# A nanobody against an EF-Tu/IF-2/RF-3 family GTPase, mutant by mutant

The target, a gammaproteobacterial EF-Tu/IF-2/RF-3 family GTPase or one domain of it: PERVIDKPFLLPIEDVFSISGRGTVVTGRVERGIIKVGEEVEIVGIKETQKSTCTGVEMFRKLLDEGRAGENVGVLLRGIKREEIERGQVLAKPGTIKPHTKFESEVYI

The starting binder, a 114-residue nanobody: DVQLQESGGGLVQAGGSLRLSCAASGSILSFLSTGWWRQAPGKEREFVARINILGIIDLADSVKGRFTISIDSAENTLALQMNRLKPEDTAVYYCFAEGRSDYWGQGTQVTVSS

The predicted pose of the binder on its target:
């Protein structure tokens, strides 16, 4: 069976911060897949879909190369202002979430 | 699933100090945020302090300059250092963690006498 980590990256955004010296960071739990530094992401939902690049992954002030399903992380985003993102949107692998499609319901233990 | 256990409450004179601890059954570093709320008799539960996964600390205005929140990763505990305590700080203090859902401890009583 397909493991959650093998599915396309998805991270429901819990909070958004503007951090001096680092720019815009979103926080949340990686629901599925992996996000790696350097990868493109889409910011989907509520507003028109935007594209950005993951410039960093952070856990408790420790910079990581990636964030994996099940982990709570901060994801640094290139070229996006804090005001352009809000809680309730998701970060996703490009082309994997349609803005008008009902968000997939997940059951977690 | 996740269990939080507070300790360190008690009776202290105004101007005194107490240190509260919260032990978690899972890794304390794995939550989106952890913190403290308090509830005095007849009042709503109110926010005290929070530290999030980025290390960003939020403190209620009423405790700024007096309370410090920290995580001891070696002991896997969340701490609240409470200095210059006032009678108004008397309350049950609850450990809180935000993860897949909201988790609360059972609370520890802090009583500050005049």
């Amino acid at each position: 069976p397909e493991r959650v980590i093998d599915k396309p990256f998805l991270l429901p955004i819990e909070d958004v911060f503007s951090i001096s010296g680092r720019g815009t960071v979103v926080t949340g739990r990686v629901e599925r897949g992996i996000i790696k530094v350097g990868e493109e992401v889409e910011i989907v939902g509520i507003k028109e879909t935007q594209k950005s690049t993951c410039t960093g992954v952070e856990m408790f002030r420790k910079l990581l190369d990636e964030g994996r399903a099940g982990e709570n992380v901060g994801v640094l985003l290139r070229g996006i202002k804090r005001e352009e993102i809000e809680r309730g949107q998701v970060l996703a692998k490009p082309g994997t979430i349609k803005p008008h499609t009902k968000f997939e319901s997940e059951v977690y233990i | 699933d996740v269990q939080l256990q507070e300790s360190g409450g008690g009776l202290v004179q105004a101007g005194g100090s107490l240190r509260l601890s919260c032990a978690a059954s899972g890794s304390i570093l794995s939550f989106l945020s952890t913190g403290w709320w308090r509830q005095a008799p007849g009042k709503e539960r109110e926010f005290v302090a929070r530290i999030n996964i980025l290390g960003i600390i939020d403190l209620a205005d009423s405790v700024k300059g007096r309370f410090t929140i920290s995580i001891d990763s070696a002991e896997n505990t969340l701490a609240l250092q409470m200095n210059r305590l006032k009678p108004e700080d008397t309350a049950v203090y609850y450990c809180f963690a935000e993860g897949r859902s909201d988790y609360w401890g059972q609370g520890t009583q802090v009583t500050v006498s005049s």

The site is a surface of target strands, where Phe17, Val25, Thr27 and Asn72 lie among charged residues such as Glu14 and Arg29, plus a loop carrying Met59, Phe60 and Arg61. Numbering runs sequentially along each chain, with no antibody scheme.

All structures and binding effects here are inferred by computation, not measured. Each mutant is made from the best design so far, the template, and compared with it.

## 1. Positions 30, 32 and 56

The binder takes serine 30 to proline and leucine 32 to threonine in CDR1, and isoleucine 56 to leucine in CDR2. Ser30 makes a backbone hydrogen bond to target Asn72, Leu32 lies against target Glu14, Thr27, Gly28 and Asn72, and Ile56 meets target Phe17.

The mutant is predicted to underperform the template. Its placement is too uncertain to blame any one mutation.

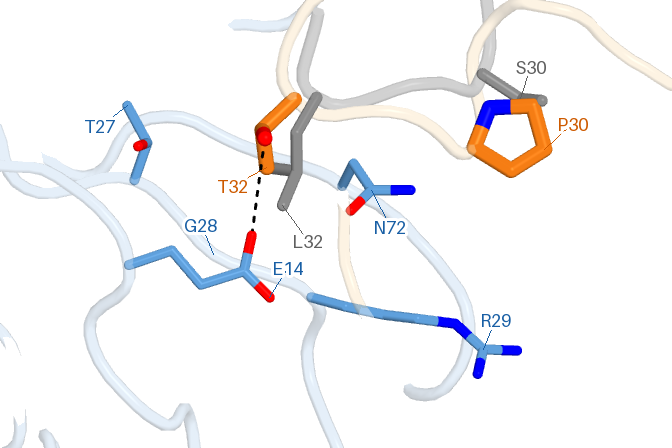
Leucine 32 to threonine and serine 30 to proline, old side chains gray and new ones orange, with target Glu14, Thr27 and Asn72 in blue. Throughout, dashed lines are the polar contacts of just the one model drawn; the text follows the consensus of the predictions, so the two can differ.

## 2. Position 53

Next comes isoleucine 53 to proline. This CDR2 residue contacts target Thr27, Met59 and Asn72, and hydrogen-bonds to target Phe60, main chain to main chain.

As modeled, the mutation impairs binding, and no reliable pose emerges. Proline lacks an amide hydrogen and restricts the backbone, so it may disturb both bonding and packing.

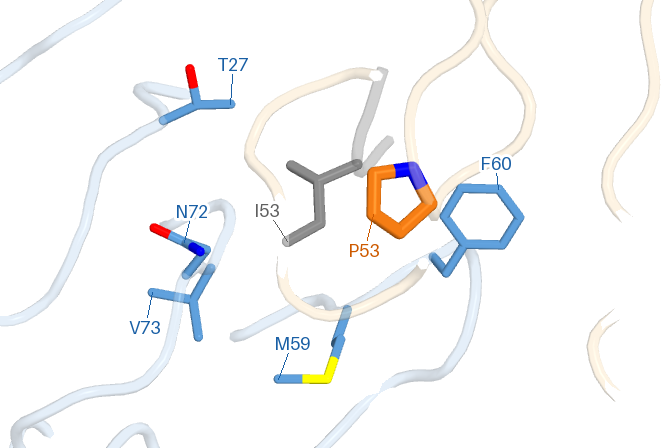
Isoleucine 53 to proline, laid onto the template's pose, near target Thr27, Met59 and Phe60.

## 3. Positions 29, 51 and 53

This mutant combines leucine 29 to arginine, isoleucine 51 to valine and isoleucine 53 to alanine. All three original residues engage target Phe60.

Swap these in and the binder ends up weaker in the prediction, with no settled orientation. Shortening two nonpolar side chains and charging a third probably strips cover from the target loop.

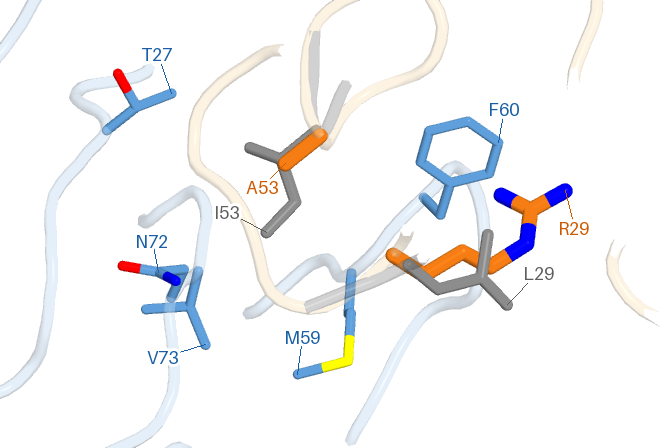
Isoleucine 53 to alanine and leucine 29 to arginine, overlaid on the template's pose, by target Met59 and Phe60.

## 4. Position 32

Leucine 32 to phenylalanine enlarges the side chain resting on target Glu14, Thr27, Gly28 and Asn72.

With the ring installed, the binder is expected to prove inferior. Its contacts are uncertain, but a rigid aromatic may fit poorly so close to the target strand.

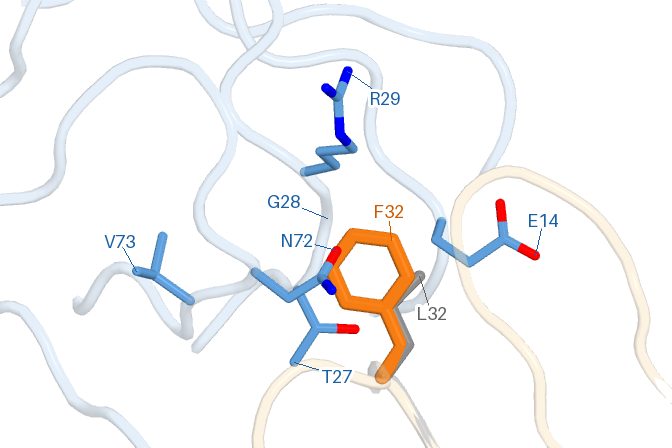
Leucine 32 to phenylalanine, superposed on the template's pose, with target Glu14, Thr27, Gly28 and Asn72.

## 5. Positions 54, 55 and 56

CDR2 receives leucine 54 to tryptophan, glycine 55 to phenylalanine and isoleucine 56 to methionine. Leu54 nestles among target Phe17, Val25, Thr27 and Glu58, Gly55 grazes target Arg61, and Ile56 leans on target Phe17.

All told, the mutant is computed to bind more weakly, and it cannot be placed reliably. Two adjacent aromatics may be more bulk than this surface accepts.

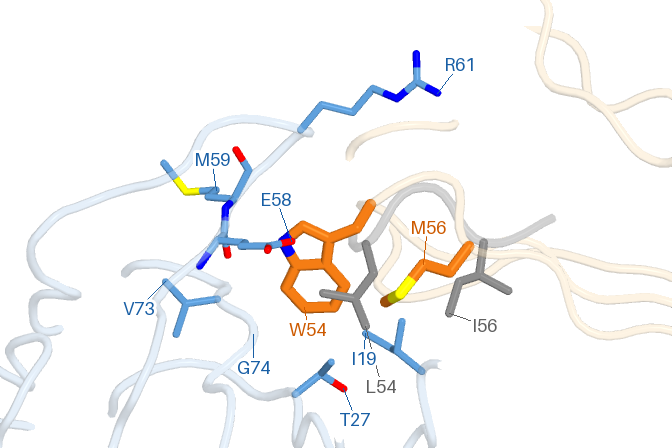
Leucine 54 to tryptophan and isoleucine 56 to methionine, with target Ile19, Thr27 and Glu58.

## 6. Positions 32 and 100

Leucine 32 to serine shrinks the residue over target Thr27 and Gly28. Arginine 100 to valine removes a CDR3 positive charge close to target Arg29.

Swapping in the pair leaves a weaker predicted binder, its pose unresolved. Lost leucine packing plausibly outweighs any relief of charge repulsion.

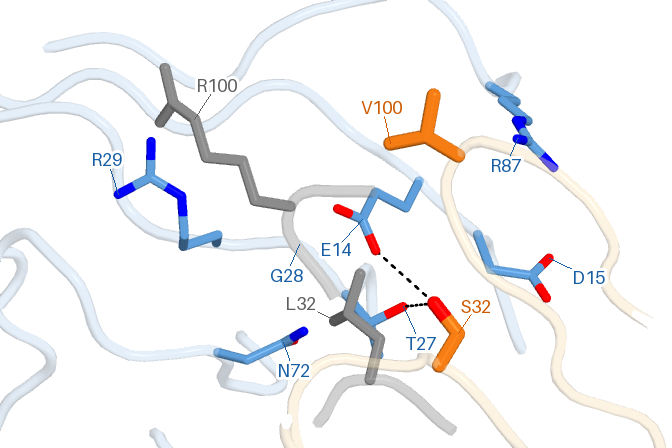
Leucine 32 to serine and arginine 100 to valine, with target Glu14, Thr27 and Arg29.

## 7. Position 30

Serine 30 to aspartate puts a charge on the residue making the backbone hydrogen bond to target Asn72.

In the calculation, this binder underperforms the template. Aspartate could in principle keep that bond, and there are no dependable contacts to explain the loss.

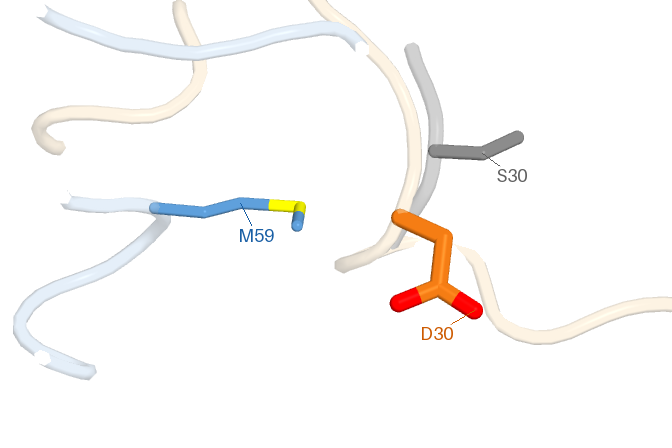
Serine 30 to aspartate beside target Met59.

## 8. Positions 30, 53 and 54

Here we have serine 30 to lysine, isoleucine 53 to methionine and leucine 54 to histidine. Ser30 and Ile53 both meet target Asn72, while Leu54 covers target Phe17 and Val25.

The modeled combination appears to impair binding and gives no clear pose. A polar histidine may suit that nonpolar patch poorly, though either other mutation could be responsible.

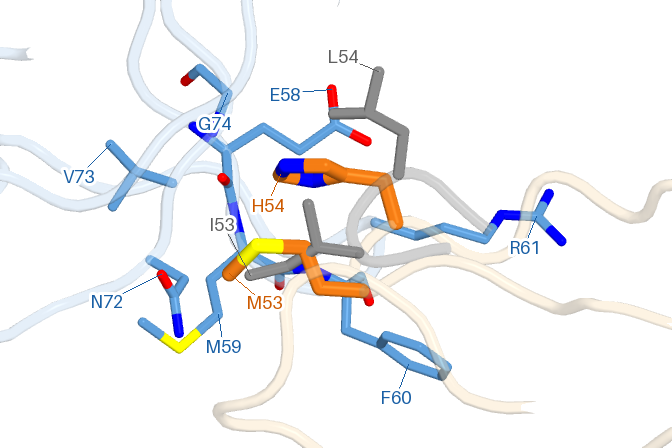
Leucine 54 to histidine and isoleucine 53 to methionine, laid onto the template's pose, near target Glu58, Met59 and Asn72.

## 9. Positions 31 and 55

Phenylalanine 31 to tyrosine and glycine 55 to aspartate alter residues that only brush target Asn72 and Arg61, respectively.

Swap them in and the binder ends up stronger by prediction, so it becomes the template. Tyr31 still just skims target Asn72, but Asp55 settles against target Phe60 and Arg61 and forms a salt bridge with the latter. That charge pair is the likelier cause, although neither mutation is tested alone.

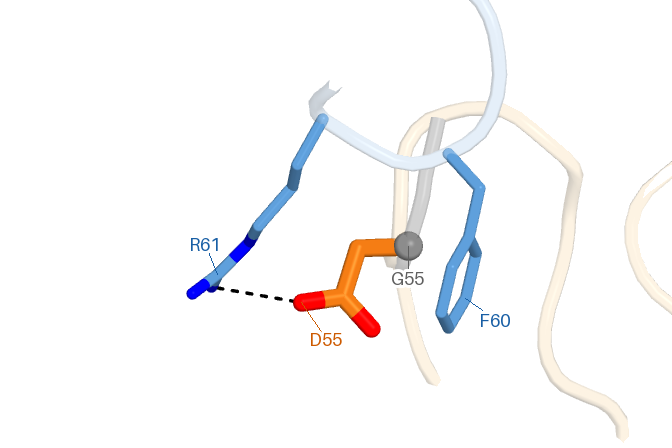
Glycine 55 to aspartate with target Phe60 and Arg61.

## 10. Positions 29 and 30

Leucine 29 to arginine and serine 30 to tyrosine change the CDR1 contacts with target Phe60 and Asn72.

With both installed, the binder is expected to prove far inferior. No trustworthy pose results, but arginine is probably a poor substitute for leucine against the target's phenyl ring, and tyrosine adds considerable bulk.

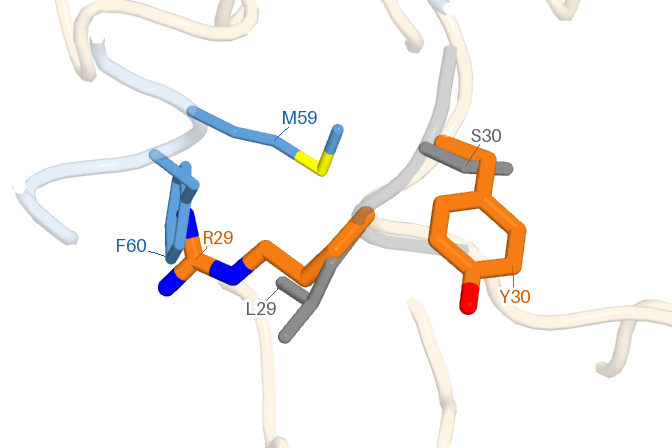
Serine 30 to tyrosine and leucine 29 to arginine, overlaid on the template's pose, by target Met59 and Phe60.

## 11. Positions 29 and 100

Leucine 29 to phenylalanine keeps a nonpolar partner for target Phe60, and arginine 100 to lysine keeps the positive charge near target Arg29.

Overall, the mutant is predicted to bind much more weakly, without a defined placement. Side-chain shape seems to matter at one or both positions.

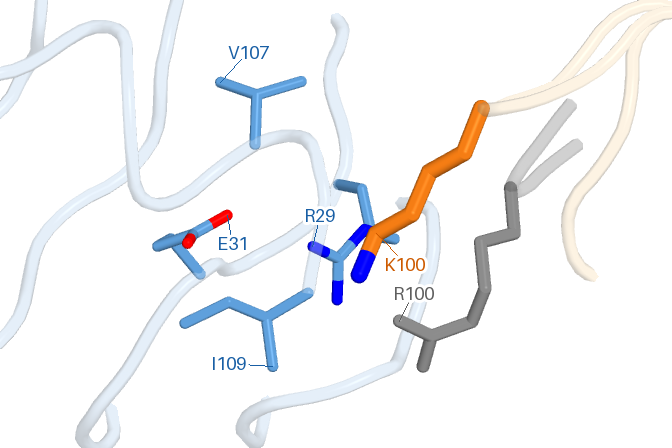
Arginine 100 to lysine, superposed on the template's pose, with target Arg29 and Glu31.

## 12. Positions 58, 98 and 99

The binder's mutations are aspartate 58 to glutamate, glutamate 98 to phenylalanine and glycine 99 to serine. Its Asp58 has no lasting target contact. In CDR3, Glu98 sits near the like-charged target Glu14, and Gly99 hardly reaches target Asn72.

Swapping in all three leaves a stronger predicted binder, which is carried forward. Phe98 now rests against target Glu14, and Ser99 hydrogen-bonds to target Asn72. Trading repulsion for packing and adding a polar bond could both help, but their shares cannot be separated.

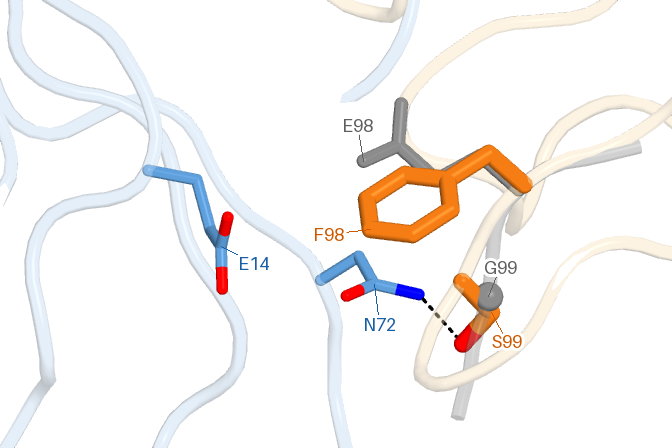
Glycine 99 to serine and glutamate 98 to phenylalanine, with target Glu14 and Asn72.

## 13. Positions 32, 53 and 55

This mutant carries leucine 32 to valine, isoleucine 53 to leucine and aspartate 55 to histidine. Leu32 and Ile53 both contact target Thr27 and Asn72, and Asp55 pairs with target Arg61.

The binder is computed to fall far short of the template, and its pose is uncertain. Histidine cannot supply the salt bridge's negative charge, and altered branching may spoil the neighboring packing.

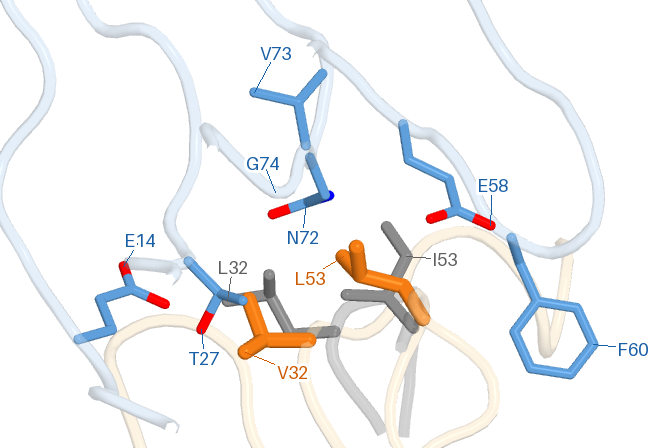
Isoleucine 53 to leucine and leucine 32 to valine, with target Thr27, Phe60 and Asn72.

## 14. Positions 31 and 100

Tyrosine 31 to glutamine changes a glancing contact with target Asn72, while arginine 100 to tryptophan removes the charge beside target Arg29.

In the model, the pair greatly impairs binding, leaving no contacts firm enough to interpret. Arg100 may be more useful than its like-charged neighbor suggests, though it has not been changed alone.

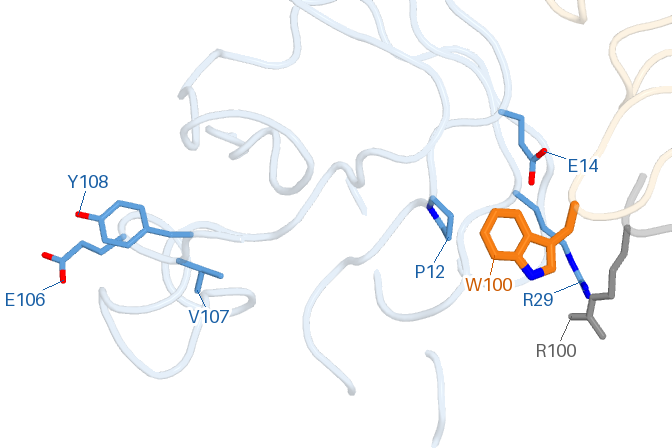
Arginine 100 to tryptophan with target Pro12, Glu14 and Arg29.

## 15. Position 30

Serine 30 to leucine adds nonpolar bulk at the backbone hydrogen bond to target Asn72.

Swap it in and predicted binding ends up far weaker. The bond survives and Leu30 reaches target Met59, but binder Leu54 loses a contact with target Ile19. The binder may have shifted, though these contacts hardly explain so large a drop.

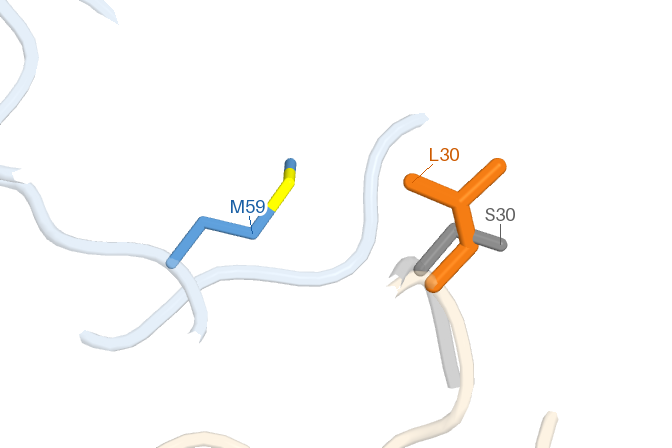
Serine 30 to leucine beside target Met59.

## 16. Positions 51 and 52

CDR2 takes isoleucine 51 to alanine and asparagine 52 to tryptophan. Ile51 presses on target Phe60, while Asn52 lightly brushes target Phe17 and Phe60.

With these installed, the binder is expected to prove much inferior, and its orientation is unclear. Alanine may leave a gap, and tryptophan may crowd the target's rings.

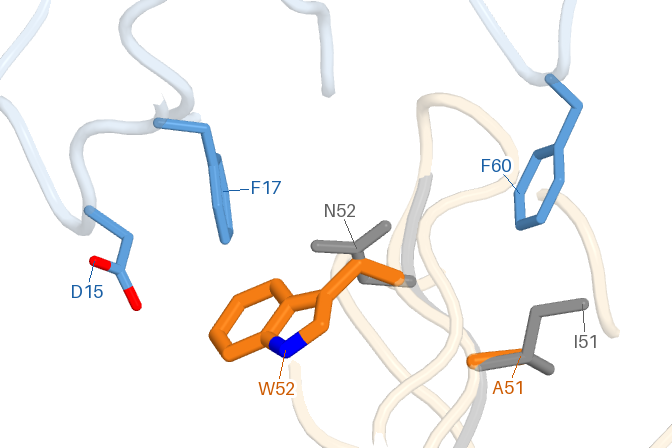
Asparagine 52 to tryptophan and isoleucine 51 to alanine, with target Asp15, Phe17 and Phe60.

## 17. Positions 32 and 99

Leucine 32 to glutamine replaces the nonpolar cover on target Glu14, Thr27, Gly28 and Asn72. Serine 99 to glutamine lengthens a hydrogen-bond partner of that same Asn72.

All told, the mutant is predicted to bind far more weakly. Yet Gln32 hydrogen-bonds to target Thr27 and Asn72, and Gln99 bonds to target Asn72 while lying against target Arg29. Elsewhere, binder Ile53 trades target Met59 for Val73, binder Leu54 loses target Ile19, and binder Arg100 no longer has its charge near target Arg29. The new bonds perhaps fail to repay the cost of taking two amides out of water.

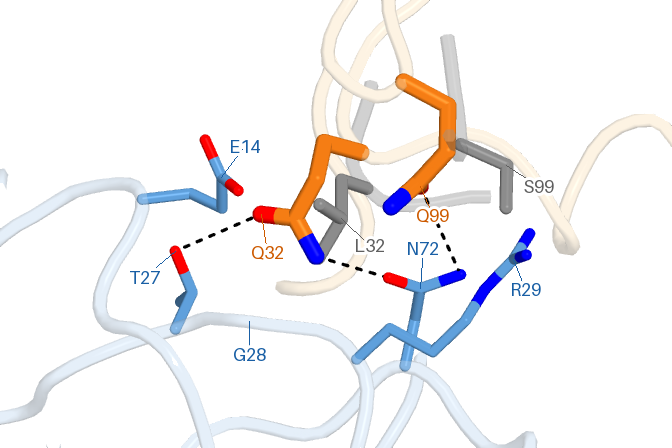
Leucine 32 to glutamine and serine 99 to glutamine, with target Thr27, Arg29 and Asn72.

## 18. Position 52

Asparagine 52 to valine puts a small nonpolar side chain where the old one only grazes target Phe17 and Phe60.

This swap leaves a stronger predicted binder and is kept. Val52 sits against target Phe17, and its CDR2 neighbors adjust: Arg50 gains a salt bridge to target Asp15, Ile53 reaches target Val73, and Leu54 reaches target Leu76. In exchange, Ile53 loses its main-chain bond to target Phe60, and Leu54 leaves target Phe17 and Thr27. Valine probably suits the Phe17 ring better than a polar amide does, without tryptophan's bulk.

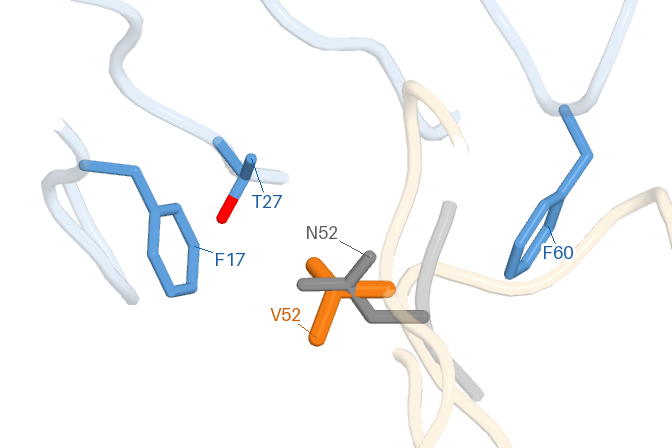
Asparagine 52 to valine with target Phe17, Thr27 and Phe60.

## The final design and what the target wants

The best design overall is mutant 18: DVQLQESGGGLVQAGGSLRLSCAASGSILSYLSTGWWRQAPGKEREFVARIVILDIIELADSVKGRFTISIDSAENTLALQMNRLKPEDTAVYYCFAFSRSDYWGQGTQVTVSS

It carries Tyr31 and Asp55 from mutant 9, Glu58, Phe98 and Ser99 from mutant 12, and Val52. Its predicted binding is far better than the starting nanobody's, with moderate confidence in the modeled interface.

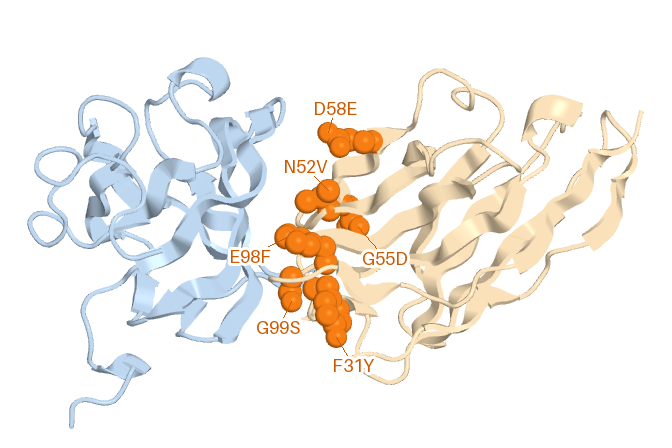
The final complex, target pale blue and binder pale orange, with side chains that differ from the start as orange spheres.

The predictions favor an aliphatic core on the binder. Leu29, Ile51, Ile53 and framework Ile71 gather around target Phe60, and Leu32 covers target Thr27 and Gly28. Val52 and Ile56 meet target Phe17, while Leu54 lies on target Ile19, Val25 and Leu76.

Around that core they favor complementary charges: binder Asp55 with target Arg61, binder Arg50 with target Asp15, and binder Arg100 with target Glu31. Facing target Glu14, the preferred design has neutral Phe98 in place of an acid. Binder Ser99's role is less certain, since its hydrogen bond is not evident in the final interface.

The predictions argue for keeping serine at binder position 30, where aspartate and leucine each lose on their own, and for avoiding phenylalanine at 32 and proline at 53. More tentatively, because the evidence comes from combined mutations, they disfavor polar residues at 29, 32 and 54, tryptophan at 52 or 54, and replacing Arg100.